Side chains at an antibody interface with ribosomal protein bS18

The starting design is an antibody Fv that sits against small ribosomal subunit protein bS18, with both chains gathered around one target helix and its neighboring loops. All structures and binding effects described here come from computation, not experiment.

Target sequence: MARFFRRRKFCRFTAEGVQEIDYKDVATLKNYITEAGKIVPSRITGTSAKYQRQLARAIKRARYLALLPYTDKHQ

Starting design, numbered sequentially along each chain: VH: QVQLVQSGAEVKKPGASVKVSCKAFGYTSTDAIYHWVRQAPGQGLEWVGWIKTDSGKTNYAQKFQGRVTMTRDTSISTAYMELSRLRSDDTAVYYCARLSIDEIDRMIWGQGTMVTVSS VL: DIQMTQSPSSVSASVGDRVTIACRASESGGGVVNWYQQRPGKAPQLLIYATDDLASGVPSRFSGSGSGTDFTLTINSLQPEDFATYYCQQIVNGILTFGGGTKLEIK

Folding the sequences together gives this model.
């Protein structure tokens, strides 16, 4: 019986053919930050190096525009 | 090109309110964030708050919470800041700054509005 | 709230010099830092947004960097028009805080 091992996650942006990660797409960006506000490492998400750089820039830009409130501690 | 024109200087007594306007010219998009920033004479910059034009959502610095109200009228491309219960330490130049959501590398500033609070 | 400590408070430099201005947040909050230039008697202007992105029309001799609590603005090869006051500003959860400013004067 062959057993299938999951080696790592795949890059969703590559699979979906994303040209440029949109800093206005808050729903997507939220999936890549922790509650502490850190960007989830690519080794955890499977994001390619190319898209990881774009993701980091998009998250910073969204924060600059106050589009990414990541806190439940500001009731 | 694009510009922001603010309302004229104001002299107020303690306890009064002031409402400063900021009218945008030359923009094709209404989706923006307006920041209000003040500067007391000889002092540094102090953020007062922001308003988003699409939703009217605001956020204020804690020291102004309860005394400041920011509004906008998208039909005339104008943002407003009203500060109530004025004190002498509210004397400052008040700036508006506009950032279009689709053009985030270009922030445009108004000329500033001097508000003087004196008894 | 987060406080921003900007240093130095003033610096004297010559045309052609390289200047570095530092900004330190009182705590790490995953925020971003903007940098502004203000010439005497004028409104501020955005230089750097989102920590390291150059604003429109800003010369490439300006650059920003940093993360966590420590951020810097670097000006390479100062020009006469660069003598102004510079402010950092952190944004955390939609709350903005300016540093105290750095006045850059001609030597």
């Amino acid at each position: 019986m062959a057993r299938f091992f999951r080696r790592r996650k795949f890059c969703r942006f590559t699979a979906e053919g994303v040209q440029e990660i949109d800093y206005k797409d808050v729903a997507t960006l939220k999936n890549y930050i922790t509650e502490a506000g850190k960007i989830v490492p690519s080794r955890i998400t499977g994001t390619s190096a190319k898209y990881q750089r774009q993701l980091a820039r998009a998250i910073k830009r969204a924060r600059y525009l106050a589009l990414l409130p990541y806190t439940d501690k500001h009731q | 090109q694009v510009q922001l024109v603010q309302s004229g200087a104001e002299v107020k007594k303690p306890g009064a309110s002031v409402k400063v306007s900021c009218k945008a010219f030359g923009y094709t998009s209404t989706d923006a964030i307006y920041h209000w920033v003040r500067q007391a004479p000889g002092q540094g910059l102090e953020w007062v708050g922001w308003i988003k034009t699409d939703s009217g959502k605001t956020n204020y610095a804690q020291k102004f919470q309860g005394r400041v109200t920011m509004t906008r009228d998208t039909s005339i491309s104008t943002a407003y800041m009203e500060l109530s219960r004025l004190r002498s330490d509210d004397t400052a130049v008040y700036y508006c700054a506009r950032l279009s959501i689709d053009e985030i590398d270009r922030m445009i500033w108004g000329q500033g509005t001097m508000v003087t609070v004196s008894s | 709230d987060i406080q921003m400590t900007q240093s130095p408070s003033s610096v004297s430099a010559s045309v052609g010099d390289r200047v570095t201005i530092a900004c330190r947040a009182s705590e790490s909050g995953g925020g971003v830092v903007n940098w502004y230039q203000q010439r005497p008697g004028k409104a501020p202007q955005l230089l750097i947004y989102a920590t390291d992105d150059l604003a429109s029309g800003v010369p490439s001799r300006f650059s920003g960097s940093g993360s966590g609590t420590d951020f810097t603005l670097t000006i390479n090869s100062l020009q006469p028009e660069d003598f102004a006051t510079y402010y950092c500003q952190q944004i955390v959860n939609g709350i903005l805080t300016f540093g105290g400013g750095t006045k850059l004067e001609i030597k």

Target Y64 lies among heavy-chain L99 and I104 and light-chain V32, N34, Y49 and I91. Around it, light-chain D52 pairs with target K60, light-chain D53 with target R57 and R61, and heavy-chain D102 with target K24.

Q: Light-chain A50, in CDR-L2, rests against target K60 and R61. Would the A50D design be a stronger or a weaker candidate for binding?

A: Weaker, the prediction suggests. The design finds no reliable pose. An acid might seem suited to these basic neighbors, but the spot may be too tight for it.

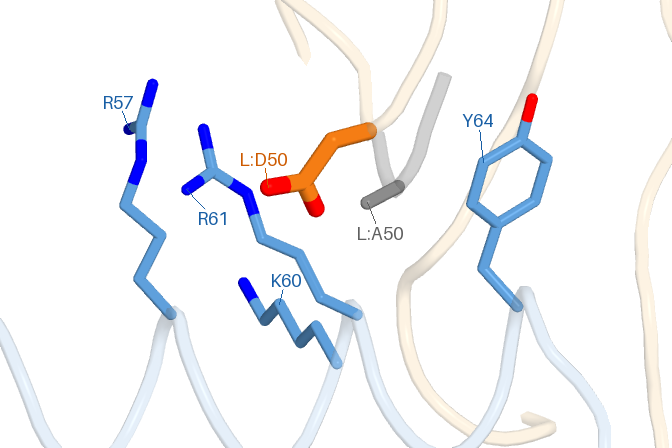
Light-chain A50D near target K60 and R61, with the old side chain gray, the new one orange and target residues blue. In every panel, a dashed line is a polar contact in that particular model; the text follows the consensus of the predictions, so the two can differ.

Q: If the same alanine beside target K60 and R61 became tyrosine, light-chain A50Y, would you expect a stronger or weaker binder?

A: Far weaker, as modelled. Its placement is uncertain, but a large ring probably cannot fit where a methyl group meets the helix.

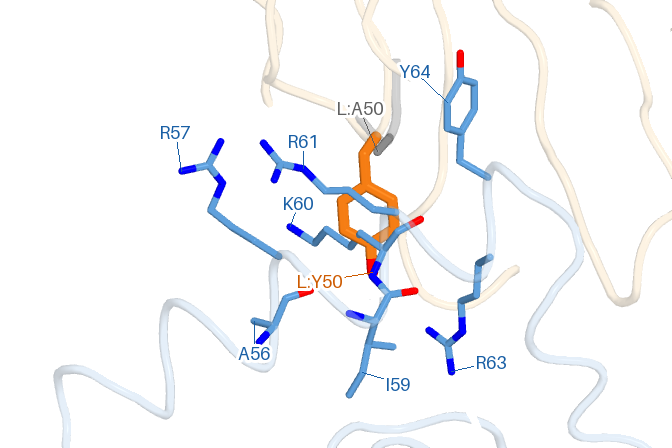
Light-chain A50Y, overlaid on the earlier pose, near target R57, K60 and R61.

Q: Heavy-chain I33 grazes target L65, heavy-chain L99 lies against Y64 and L65, and the light-chain G30 backbone hydrogen-bonds to target R63. Could heavy-chain I33N and L99M with light-chain G30N give a tighter hold?

A: No, the predicted hold is much looser. With no dependable pose and three simultaneous changes, the cause stays open.

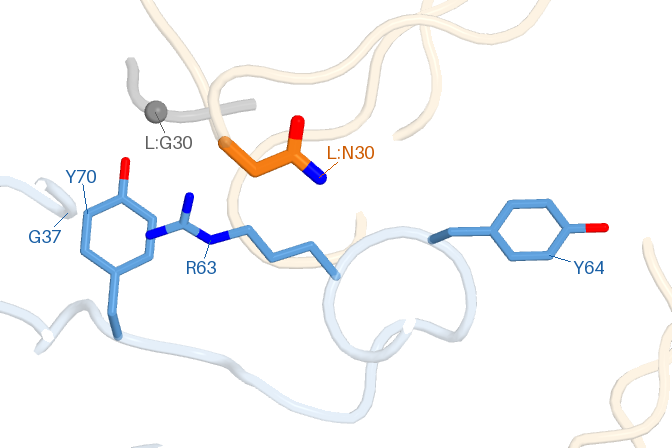
Light-chain G30N, overlaid on the earlier pose, near target G37 and R63.

Q: Light-chain Y49, a framework residue, leans on target Y64. True or false: Y49N would cost the antibody some binding.

A: True, much of the predicted binding is lost, and no clear pose emerges. A short, polar asparagine likely cannot replace the broad surface that a ring offers Y64.

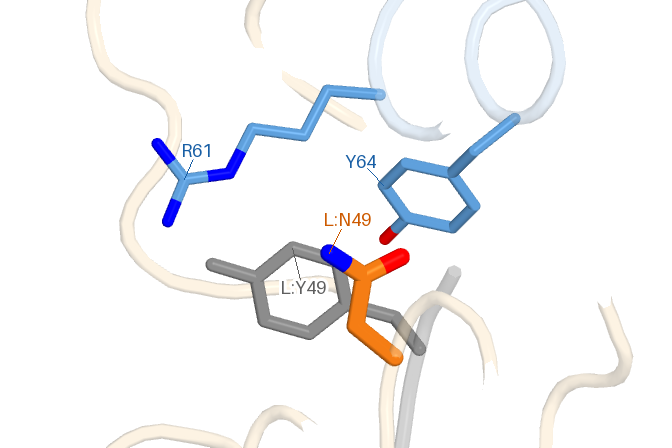
Light-chain Y49N, overlaid on the earlier pose, near target R61 and Y64.

Q: Heavy-chain L99, in CDR-H3, contacts target Y64 and L65. Does binding survive L99V intact?

A: Yes, and it is predicted to improve, making this design the current lead. Valine keeps Y64 but gives up L65, and light-chain N93 loses its contact with target T71. These losses do not explain the gain, though the shorter side chain may fit more easily.

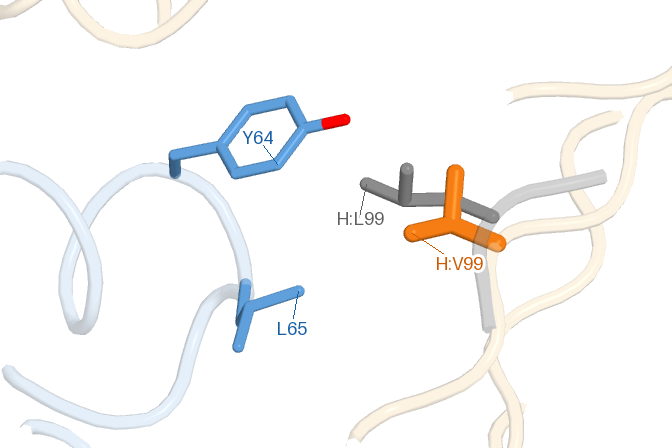
Heavy-chain L99V beside target Y64 and L65.

Q: In the current lead, light-chain N34 touches target Y64, while light-chain A50 meets K60 and R61 and light-chain D53 forms a salt bridge with R61. How would N34D, A50F and D53Y together change the interaction?

A: They are predicted to weaken it greatly, leaving no trustworthy pose. Phenylalanine may crowd position 50 as tyrosine seems to, but the new charge near Y64 or the removal of the acid at 53 could also contribute.

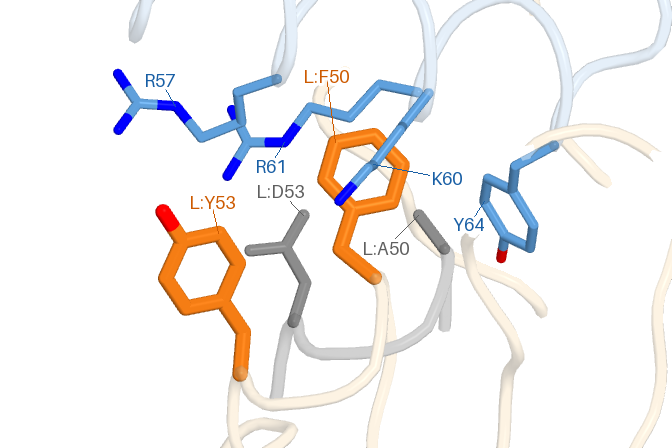
Light-chain A50F and D53Y, overlaid on the earlier pose, near target R57, K60 and R61.

Q: Light-chain Y49 contacts target Y64, while light-chain N93 and G94 only brush target Y70 and A66, respectively. Would Y49F, N93T and G94L make a stronger or a weaker candidate?

A: Neither; it seems equivalent in the prediction, so the current lead stays. F49 keeps Y64, T93 settles against Y70, and L94 reaches target A66 and P69. The ring at 49 apparently matters more than its hydroxyl, and the added contacts bring no net benefit.

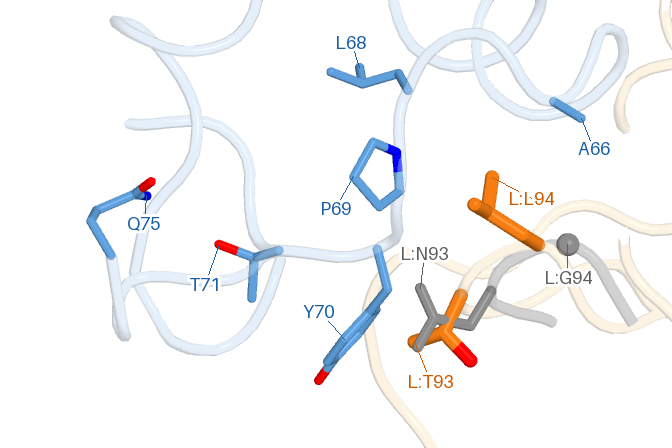
Light-chain N93T and G94L near target A66, P69 and Y70.

Q: Heavy-chain I33, in CDR-H1, just reaches target L65. If I33V were made, would you call the result a stronger or weaker binder?

A: Neither; computed binding is comparable, and the change is not kept. Valine also just reaches L65, so the missing methyl group probably does little here.

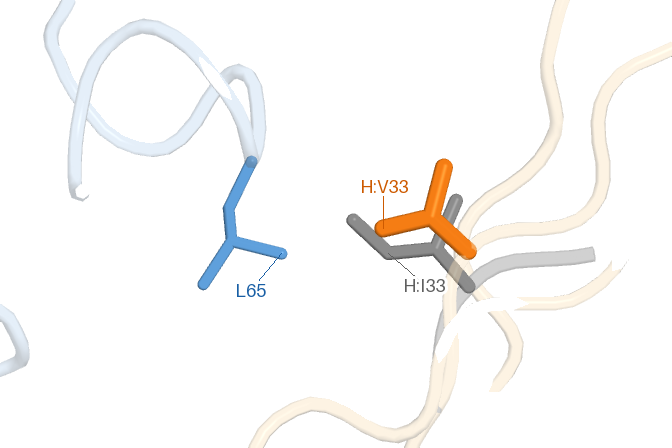
Heavy-chain I33V beside target L65.

Q: Light-chain L96, in CDR-L3, makes no consistent target contact. Could L96Y give the antibody a tighter hold?

A: Yes, a tighter hold is predicted, and this design becomes the current lead. Tyrosine hydrogen-bonds to the backbone of target Y64. Its length and hydroxyl likely give it a partner that leucine cannot use.

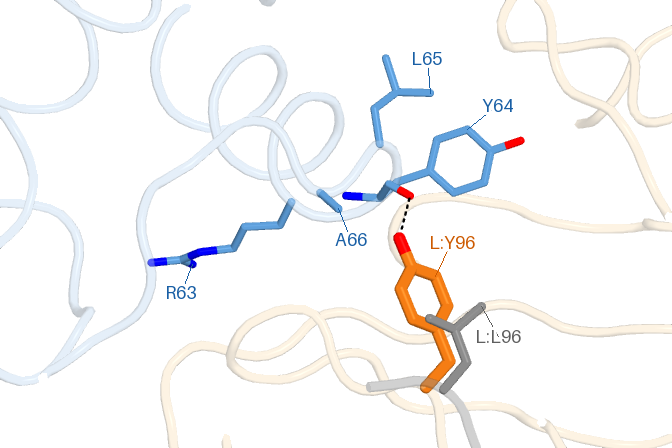
Light-chain L96Y near target Y64, L65 and A66.

Q: Light-chain N93 now rests on Y70, in a target loop. True or false: N93K would cost some binding.

A: False; modelled binding is retained, though the change is not carried forward. Lysine still rests on Y70, suggesting a tolerant position. Elsewhere, heavy-chain V99 gains contact with target L65, and heavy-chain I104 loses its backbone hydrogen bond to Y64.

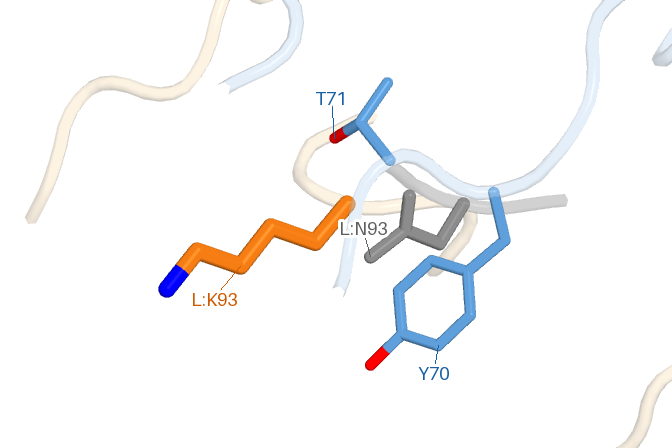
Light-chain N93K near target Y70 and T71.

Q: Heavy-chain V99 touches target Y64, and light-chain Y96 bonds to that residue's backbone. Heavy-chain I104 nestles among target Y23, R61, Y64 and L65. Does binding survive heavy-chain V99T and I104L with light-chain Y96R intact?

A: No, it weakens sharply in the prediction. T99 and R96 preserve their predecessors' contacts, but L104 keeps only its backbone bond to Y64 while still touching the other three, and heavy-chain I101 slips off target K24. Poorer packing, or added polarity and positive charge near a basic helix, may be responsible.

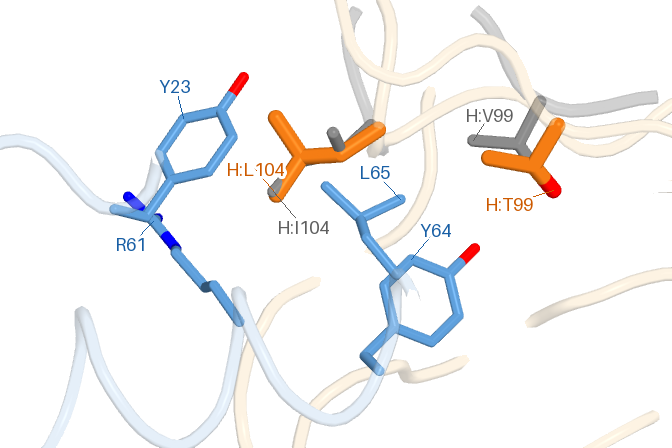
Heavy-chain I104L and V99T near target Y23, R61, Y64 and L65.

Q: Heavy-chain I101 lies along target K24, and its backbone hydrogen-bonds to target Y23. How would I101D change the interaction?

A: It is expected to weaken it. The backbone bond remains, but the K24 packing goes and no salt bridge replaces it. This position seems to need a nonpolar surface against the lysine's hydrocarbon stem.

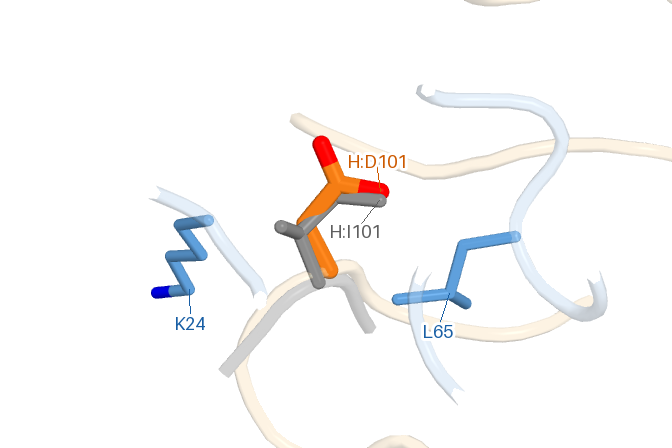
Heavy-chain I101D near target K24 and L65.

Q: Heavy-chain I104 contacts target Y23, R61, Y64 and L65, light-chain D53 pairs with R61, and light-chain I91 now only skims R63 and Y64. Would heavy-chain I104P with light-chain D53E and I91V be a stronger or a weaker candidate?

A: Stronger, by prediction, and all three changes enter the current lead. P104 gives up R61 but keeps the other contacts and the backbone bond to Y64. E53 lies against both target R57 and R61 and forms salt bridges with them. V91 skims only R63, and light-chain V32 regains contact with Y64. Glutamate's reach and proline's rigidity may both help, but neither is tested alone.

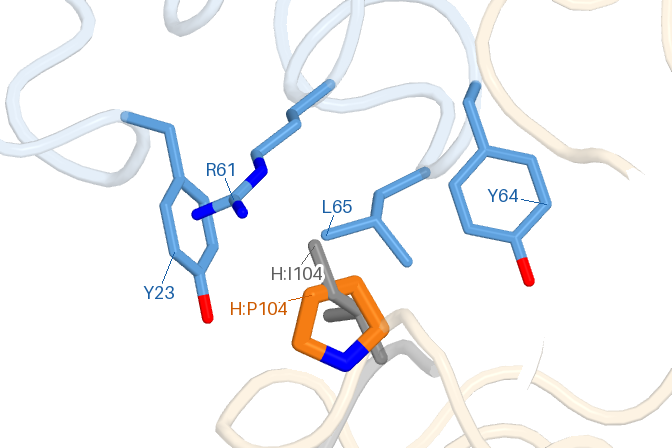
Heavy-chain I104P near target Y23, R61, Y64 and L65.

Q: Heavy-chain K52 touches target A66 and bonds to its backbone, light-chain G29 grazes target A36, and light-chain N34 contacts Y64. With heavy-chain K52Y and light-chain G29I and N34K, would you expect a stronger or weaker binder?

A: Far weaker, as computed, with no convincing pose. Losing the lysine's hydrogen bond or forcing a long, charged side chain against Y64 could each be to blame.

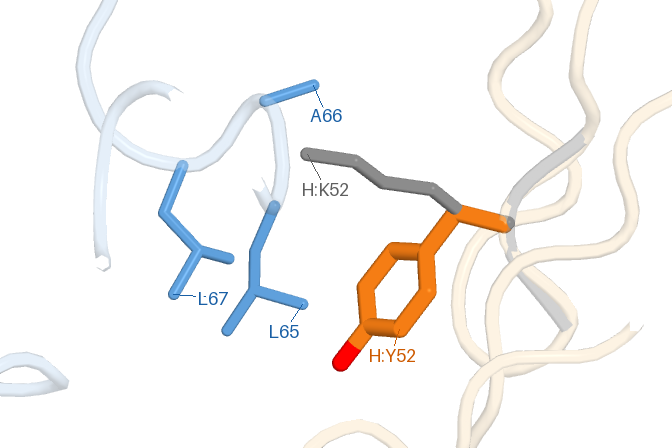
Heavy-chain K52Y, overlaid on the earlier pose, near target L65, A66 and L67.

Q: Light-chain Y96 now bonds to the backbones of target Y64 and A66 and also presses against A66. Could Y96I tighten the hold?

A: No, the modelled hold is looser. Isoleucine makes no lasting target contact, although heavy-chain V99 picks up Y64. This supports the idea that tyrosine's reach and hydroxyl matter here.

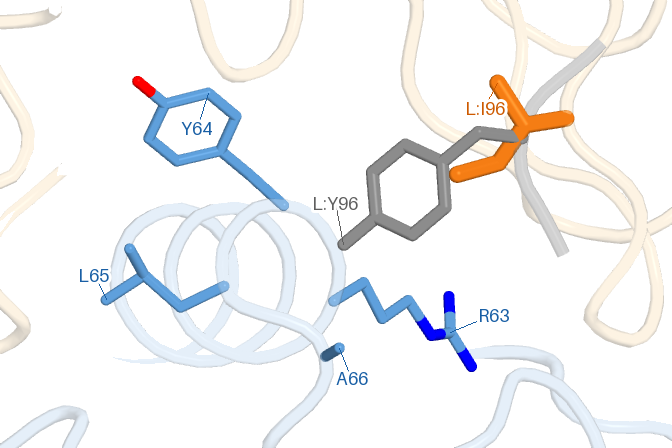
Light-chain Y96I near target Y64 and A66.

Q: Heavy-chain M107 brushes target Y64, light-chain Y49 leans on it, and the light-chain G30 backbone bonds to target R63. True or false: heavy-chain M107F with light-chain G30E and Y49W would cost some binding.

A: False; predicted binding is about the same, and the current lead stays. F107 still only brushes Y64, while W49 covers both Y64 and target R61. E30 keeps the backbone bond, touches target G37 and K38, and forms a salt bridge with K38. Heavy-chain I33 and V99 close on target L65, but light-chain E53 loses its R57 salt bridge and R61 packing, so gains and losses may cancel.

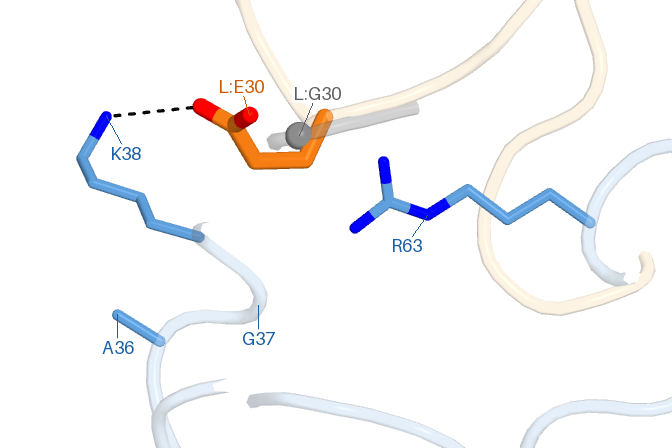
Light-chain G30E near target G37, K38 and R63.

The best design overall carries heavy-chain L99V and I104P with light-chain D53E, I91V and L96Y. It is predicted to bind far better than the start, with moderate confidence in the modelled interface.

Final design: VH: QVQLVQSGAEVKKPGASVKVSCKAFGYTSTDAIYHWVRQAPGQGLEWVGWIKTDSGKTNYAQKFQGRVTMTRDTSISTAYMELSRLRSDDTAVYYCARVSIDEPDRMIWGQGTMVTVSS VL: DIQMTQSPSSVSASVGDRVTIACRASESGGGVVNWYQQRPGKAPQLLIYATDELASGVPSRFSGSGSGTDFTLTINSLQPEDFATYYCQQVVNGIYTFGGGTKLEIK

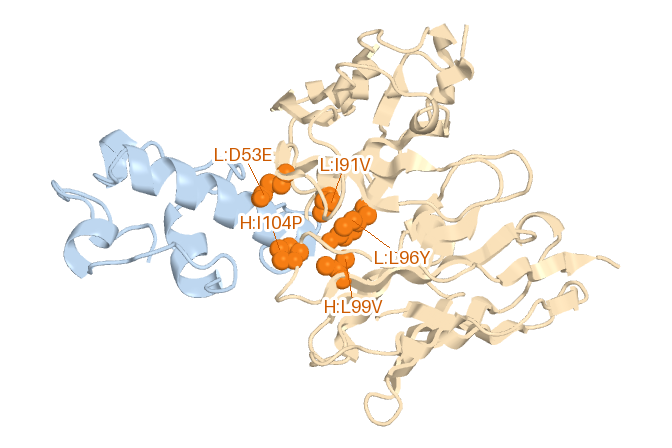
The final complex, with the target pale blue, the antibody pale orange and side chains that differ from the start as orange spheres.

The predictions favor a close fit around target Y64 and L65, with an aromatic ring at light-chain 49, valine over leucine at heavy-chain 99, and a nonpolar residue such as proline at heavy-chain 104. They also favor a hydrophobic side chain at heavy-chain 101 and a tyrosine at light-chain 96 that reaches the target backbone, as heavy-chain K52 does. In the best design, acids at light-chain 52 and 53 and heavy-chain 102 meet target K60, R57, R61 and K24.

A nearby positive charge is not enough reason to add an acid, since aspartate lowers predicted binding at both light-chain 50 and heavy-chain 101. The predictions also argue against bulk at light-chain 50 and against removing the ring at light-chain 49. Charge at light-chain 34 looks unfavorable too, though that evidence comes only from combined changes.